A surface crowded with charge poses an awkward problem for a binder. Charged side chains are comfortable in water, and a protein that covers them has to offer something in return. At this site on carbonic anhydrase from Methanothermobacter, a helix displays glutamates and arginines around a pair of greasy isoleucines, with more acidic residues on the loops nearby.

The target sequence: MVIKDILSENRKFVKEEGSLLSANPAKGLCIITCMDSRLTGFLEEALGIGRGDAKIIRNAGNIVDDGAVRSAAVAIYALGVREIIIVGHTDCGMTRLERDRIVSEMRKLGVDEDVIENFSLSTLNPIVDEEENVIEGIRRLRSSPLIPESVKVHGLIIDIATGELKPLHIDE

The starting binder, a 116-residue nanobody: QVQLQESGGGLVQPGGSLRLSCAASGDISRFEFMGWYRQSPGKQRELVATIFNGGSTYHVYSVKGRFTISRENAKNAWYLQMNSLKPEDTGVYYCHALPRRRRESWGQGTQVTVSS

Residues are numbered sequentially along each chain, not by an antibody scheme. Every structure and binding outcome here is computed rather than measured. Each mutant is built on the current lead, initially the starting nanobody, and compared with it.

## Mutant 1: F33R+N53G

The binder's F33, in CDR1, rests against the target's I138, R139 and R142, while N53 in CDR2 has no stable contact. The pair of substitutions is predicted to impair binding severely, and the model finds no reliable pose. Placing an arginine beside two target arginines is a plausible cause, though the glycine's part cannot be separated.

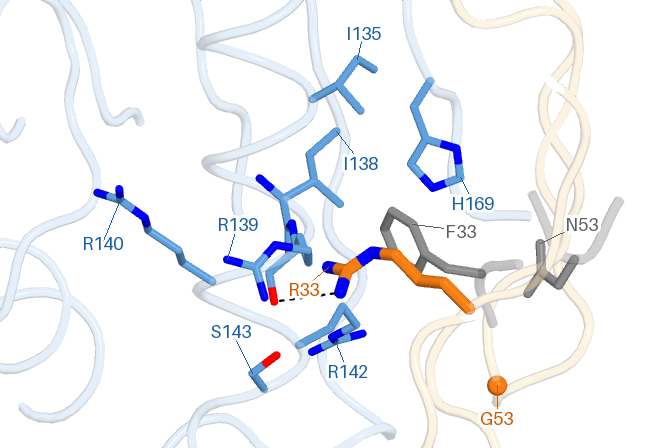
F33R+N53G near target I138, R139 and R142, with old side chains in gray, new ones in orange and target residues in blue. Only one of the repeated predictions is pictured each time, with dashes for its possible hydrogen bonds; some don't hold up in repeat predictions, and the text doesn't count them.

## Mutant 2: H96I

In CDR3, the binder's H96 lies against the target's R139. With isoleucine there, the nanobody is predicted to bind worse. Its placement becomes uncertain, perhaps because a flat ring suits arginine's planar tip better than a branched aliphatic group does.

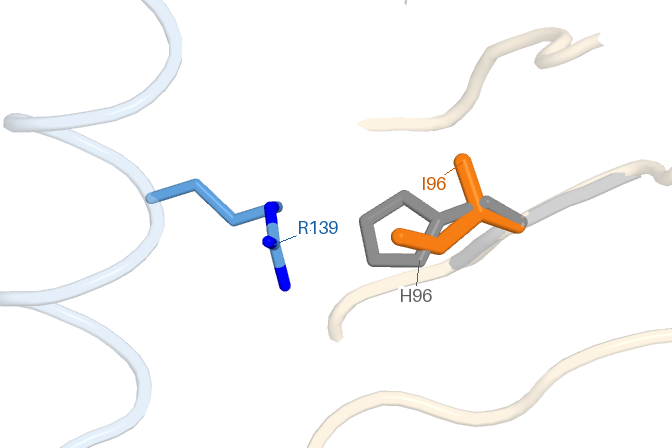
H96I beside target R139, overlaid on the earlier design's pose.

## Mutant 3: F52T+R101G

F52, in CDR2, touches the target's I135 and H169, and R101 in CDR3 holds the target's E149 by a salt bridge and a backbone hydrogen bond. The modelled interface deteriorates. T52 makes no lasting contact, G101 only grazes E149, and the binder's R100 also loses its salt bridge to that glutamate. Threonine is probably too short to stand in for the ring, but either substitution could contribute.

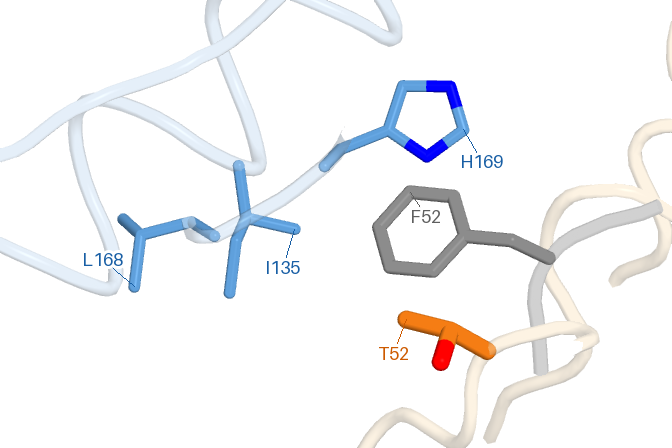
F52T with target I135, L168 and H169.

## Mutant 4: T50I+F52R+Y58E+L98F

On the binder, T50 brushes the target's I135, F52 covers I135 and H169, and L98 leans on R142. Y58 lies over E131 and I135, hydrogen bonding to E131. This mutant is far less likely to bind, by the model, and has no dependable pose. Two aromatic rings near I135 have become charged side chains, one a glutamate facing a glutamate, although the blame cannot be assigned to any one change.

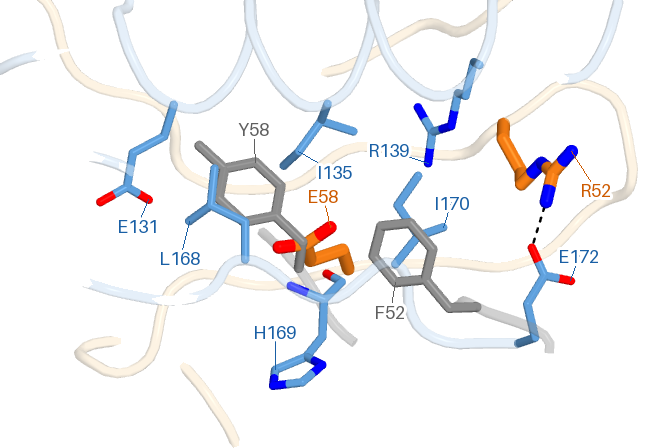
Y58E and F52R with target E131, I135 and H169.

## Mutant 5: F33Y+F52Y

Each binder phenylalanine gains a hydroxyl: F33 against the target's I138, R139 and R142, and F52 against I135 and H169. The result is far inferior by the score, with no convincing docked arrangement. These snug positions may lack room, or a hydrogen-bonding partner, for an added polar group.

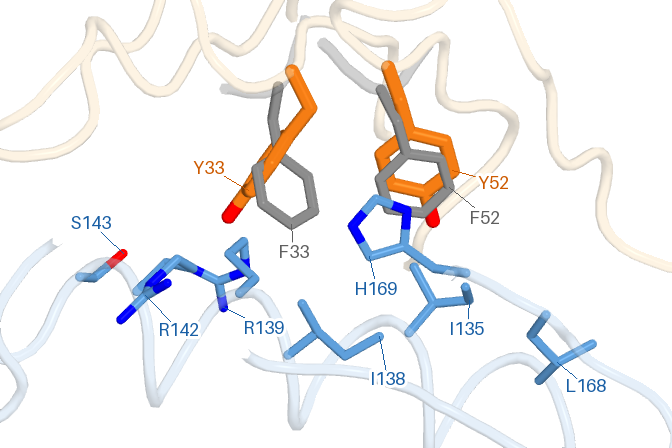
F33Y+F52Y overlaid on the earlier design's pose, with target I135, I138, R139 and H169.

## Mutant 6: Y58R+L98V

The binder's Y58 contacts the target's E131 and I135, and its L98 touches R142. Predicted binding falls sharply, and the model cannot place the nanobody reliably. Arginine might seem a natural partner for E131, but it may replace the ring's packing poorly. The shorter valine could also fail to reach R142.

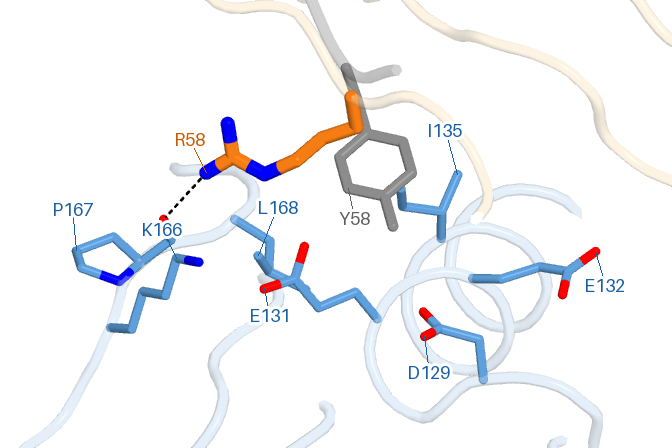
Y58R among target D129, E131, E132 and I135.

## Mutant 7: F33Y+R100G

Tyrosine again replaces the binder's F33, over the target's I138, R139 and R142, while glycine removes the R100 side chain that pairs with the target's E149. The mutant is predicted to bind worse. No trustworthy pose emerges, so the hydroxyl, the missing charge and a looser CDR3 all remain possible causes.

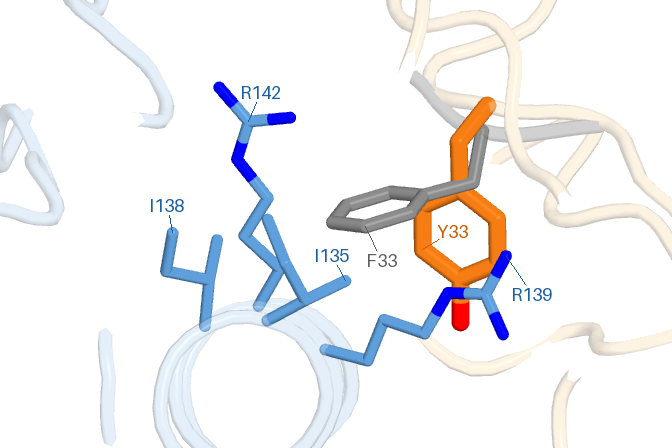
F33Y with target I135, I138, R139 and R142.

## Mutant 8: E104W

The binder's E104, in CDR3, forms a salt bridge with the target's R139. Tryptophan here is predicted to impair binding greatly, leaving the pose unresolved. Since this substitution stands alone, it suggests that R139 needs its counter-charge, that the position cannot take a bulky ring, or both.

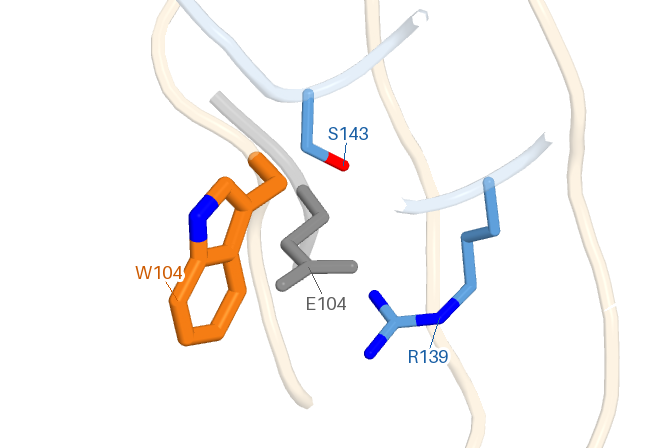
E104W beside target R139 and S143.

## Mutant 9: F33M+L98Q

The binder's F33 sits on the target's I138, R139 and R142, with L98 also against R142. The modelled interface improves, and this mutant becomes the current lead.

M33 keeps I138 and R139, and Q98 keeps R142. Elsewhere, the binder's F52 reaches I138, Y58 packs against E132 and E104 meets S143, though R100 gives up its salt bridge to E149. Flexible methionine may let the surfaces settle together, and glutamine may be a better neighbor for arginine than leucine is. The credit belongs to the pair.

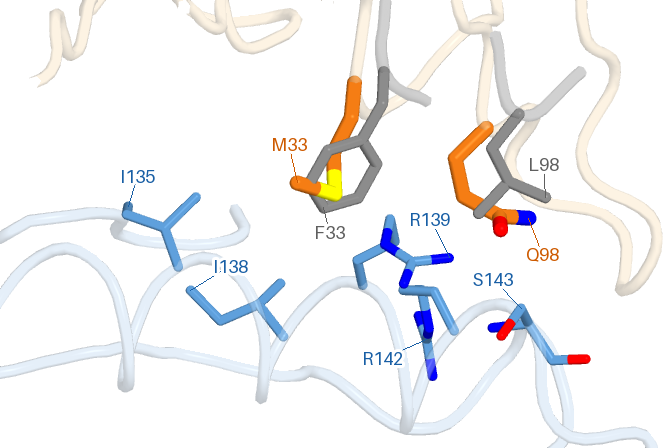
F33M+L98Q with target I138, R139, R142 and S143.

## Mutant 10: F52H+Y58D+R100K+R102Y

In the current lead, F52 spans the target's I135, I138 and H169. Y58 covers E131, E132 and I135 and hydrogen bonds to D129 and the E132 backbone. R100 pairs with D171 and bonds to the E149 backbone, while R102 has no regular partner.

By the model, this combination is much less likely to bind, and its pose is uncertain. Aspartate facing an acidic patch is one suspect among several.

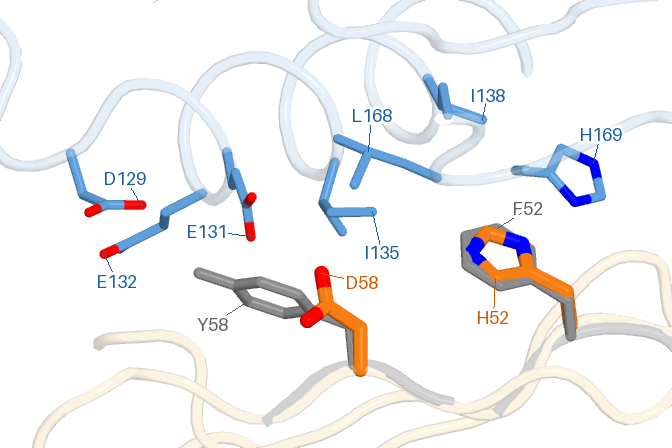
F52H and Y58D overlaid on the earlier design's pose, with target D129, E131, I135 and H169.

## Mutant 11: Y58L+R100K

Leucine replaces the binder's Y58, which bridges the target's I135 and the acidic D129, E131 and E132. Lysine replaces R100, the partner of D171 and the E149 backbone. The modelled interface deteriorates markedly.

L58 retains only I135, and K100 rests on E149 without the D171 salt bridge. The binder's F52 also slips off I138, while R103 picks up the target's P145. Keeping grease at one position and charge at the other is apparently insufficient without the original hydrogen bonds and reach.

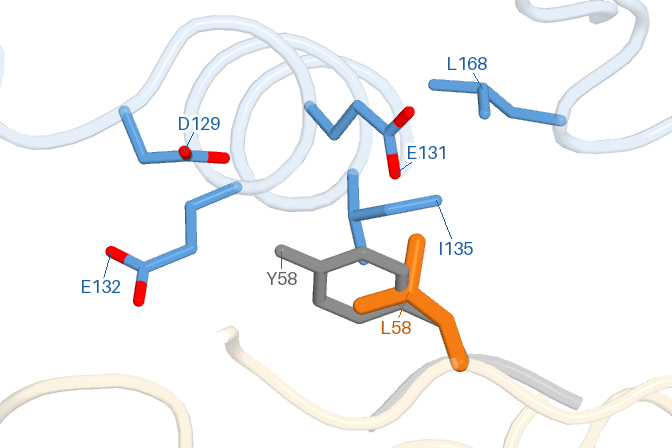
Y58L with target D129, E131, E132 and I135.

## Mutant 12: F52S+E104R

The binder's F52 covers the target's I135, I138 and H169, and E104 pairs with R139 while touching S143. This mutant is predicted to bind far worse, with no settled pose. Serine probably leaves the isoleucines uncovered, and the charge reversal would turn attraction to R139 into repulsion.

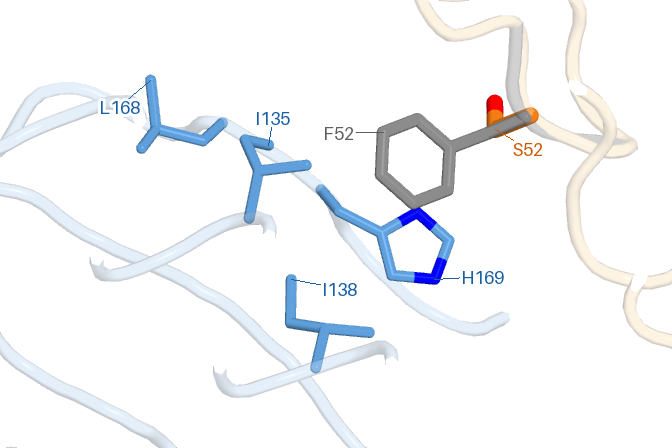
F52S overlaid on the earlier design's pose, with target I135, I138 and H169.

## Mutant 13: R101G

In the current lead, the binder's R101 makes only glancing contact with the target's E149. Glycine is predicted to improve binding, and the substitution is carried forward.

G101 hydrogen bonds to E149 through its backbone. Its flexibility may help the loop approach, at little cost now that the arginine is doing so little. Mutant 3 contained the same substitution, but alongside F52T and at a stage when R101 still made a salt bridge.

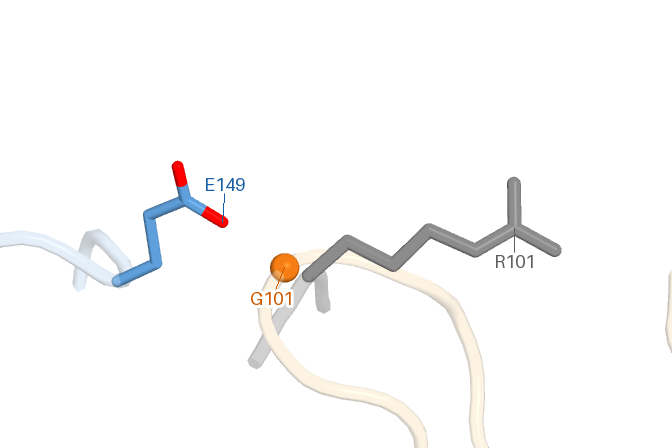
R101G beside target E149.

## Mutant 14: F52R

Here the only change is to the binder's F52, the ring over the target's I135, I138 and H169. The mutant is far inferior by the score and cannot be docked with confidence. Burying a charge against isoleucines is probably costly, and the poor predictions with threonine, serine, histidine and tyrosine also fit a preference for a large, nonpolar ring.

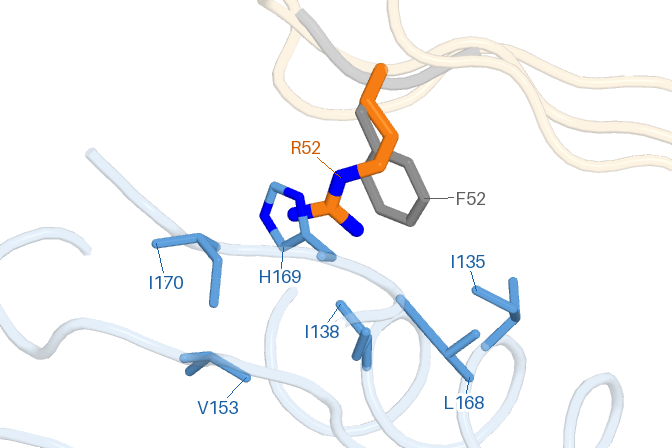
F52R overlaid on the earlier design's pose, with target I135, I138 and H169.

## Mutant 15: E32F+N53G+S56A+R102G

The binder's E32, in CDR1, forms a salt bridge with the target's R142 but also lies near the like-charged D171. S56 skims the target's L168, and N53 and R102 have no consistent contacts. The mutant is more likely to bind, by the model, and takes over as the current lead.

F32 packs against I138, R142, H169 and D171, and the backbone of the binder's R100 gains a hydrogen bond to R142. G53, A56 and G102 make no stable contacts. Broader packing and relief from the D171 repulsion may outweigh the lost salt bridge, although E32F is not tested alone.

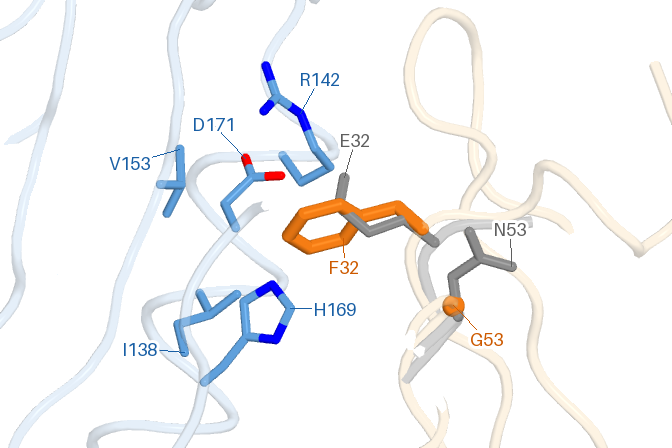
E32F and N53G with target I138, R142, H169 and D171.

## Mutant 16: F52Y+Y58F+H96F+Q98S

On the binder, F52 touches the target's I135, I138 and H169, and Y58 combines packing with hydrogen bonds to D129 and the E132 backbone. H96 lies on R139, and Q98 on R142 and S143. Together, the substitutions are predicted to impair binding heavily.

Y52 keeps only H169, and F58 packs as before but loses the hydrogen bonds. F96 stays on R139, while S98 leaves R142 and, like E104, hydrogen bonds to S143. F32 loses H169 and D171. A hydroxyl seems to have been added where it is unwelcome and removed where it is useful, though the other changes may matter too.

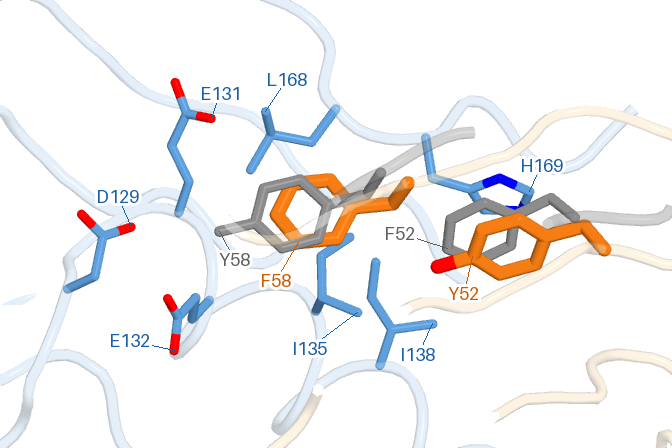
Y58F and F52Y with target D129, E132, I135, I138 and H169.

## What this target wants

The best design is mutant 15, which carries E32F+F33M+N53G+S56A+L98Q+R101G+R102G. It is predicted to bind far better than the starting nanobody, and its modelled interface is confident.

Its sequence: QVQLQESGGGLVQPGGSLRLSCAASGDISRFFMMGWYRQSPGKQRELVATIFGGGATYHVYSVKGRFTISRENAKNAWYLQMNSLKPEDTGVYYCHAQPRGGRESWGQGTQVTVSS

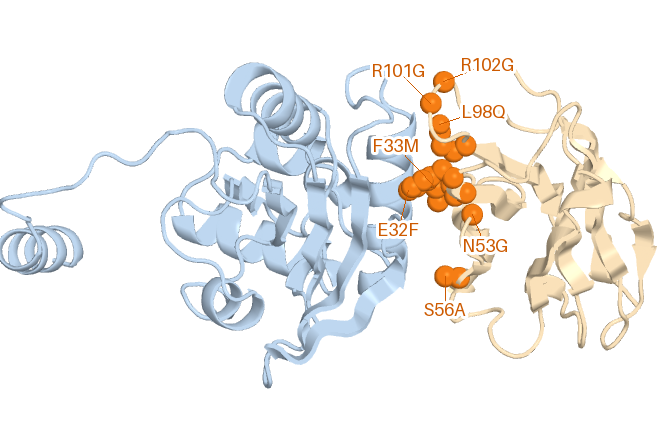
The final complex, with the target in pale blue, the binder in pale orange and side chains that differ from the start as orange spheres.

The predictions favor nonpolar cover for the target's I135, I138 and H169, supplied by the binder's F52 and F32, with framework L47 also on I135. At the acidic end of the helix, they favor tyrosine at binder position 58, which both packs and hydrogen bonds. Every mutant replacing it is predicted to bind much worse, though each carries other substitutions.

Around the target's R139, the favored arrangement is glutamate at binder position 104, histidine at 96 and methionine at 33, with framework Y37 hydrogen bonding to both R139 and E136. Toward the edge, Q98 meets R142 and S143, R100 pairs with D171, and glycine at 101 suits the approach to E149.

The predictions argue against charged or polar replacements for F52, and against losing E104 or giving position 96 a branched aliphatic side chain. Less directly, they discourage arginine or tyrosine at 33 and acids at 58. Even on this highly charged surface, they favor close packing over the isoleucines, with charge kept where it has a well-placed partner.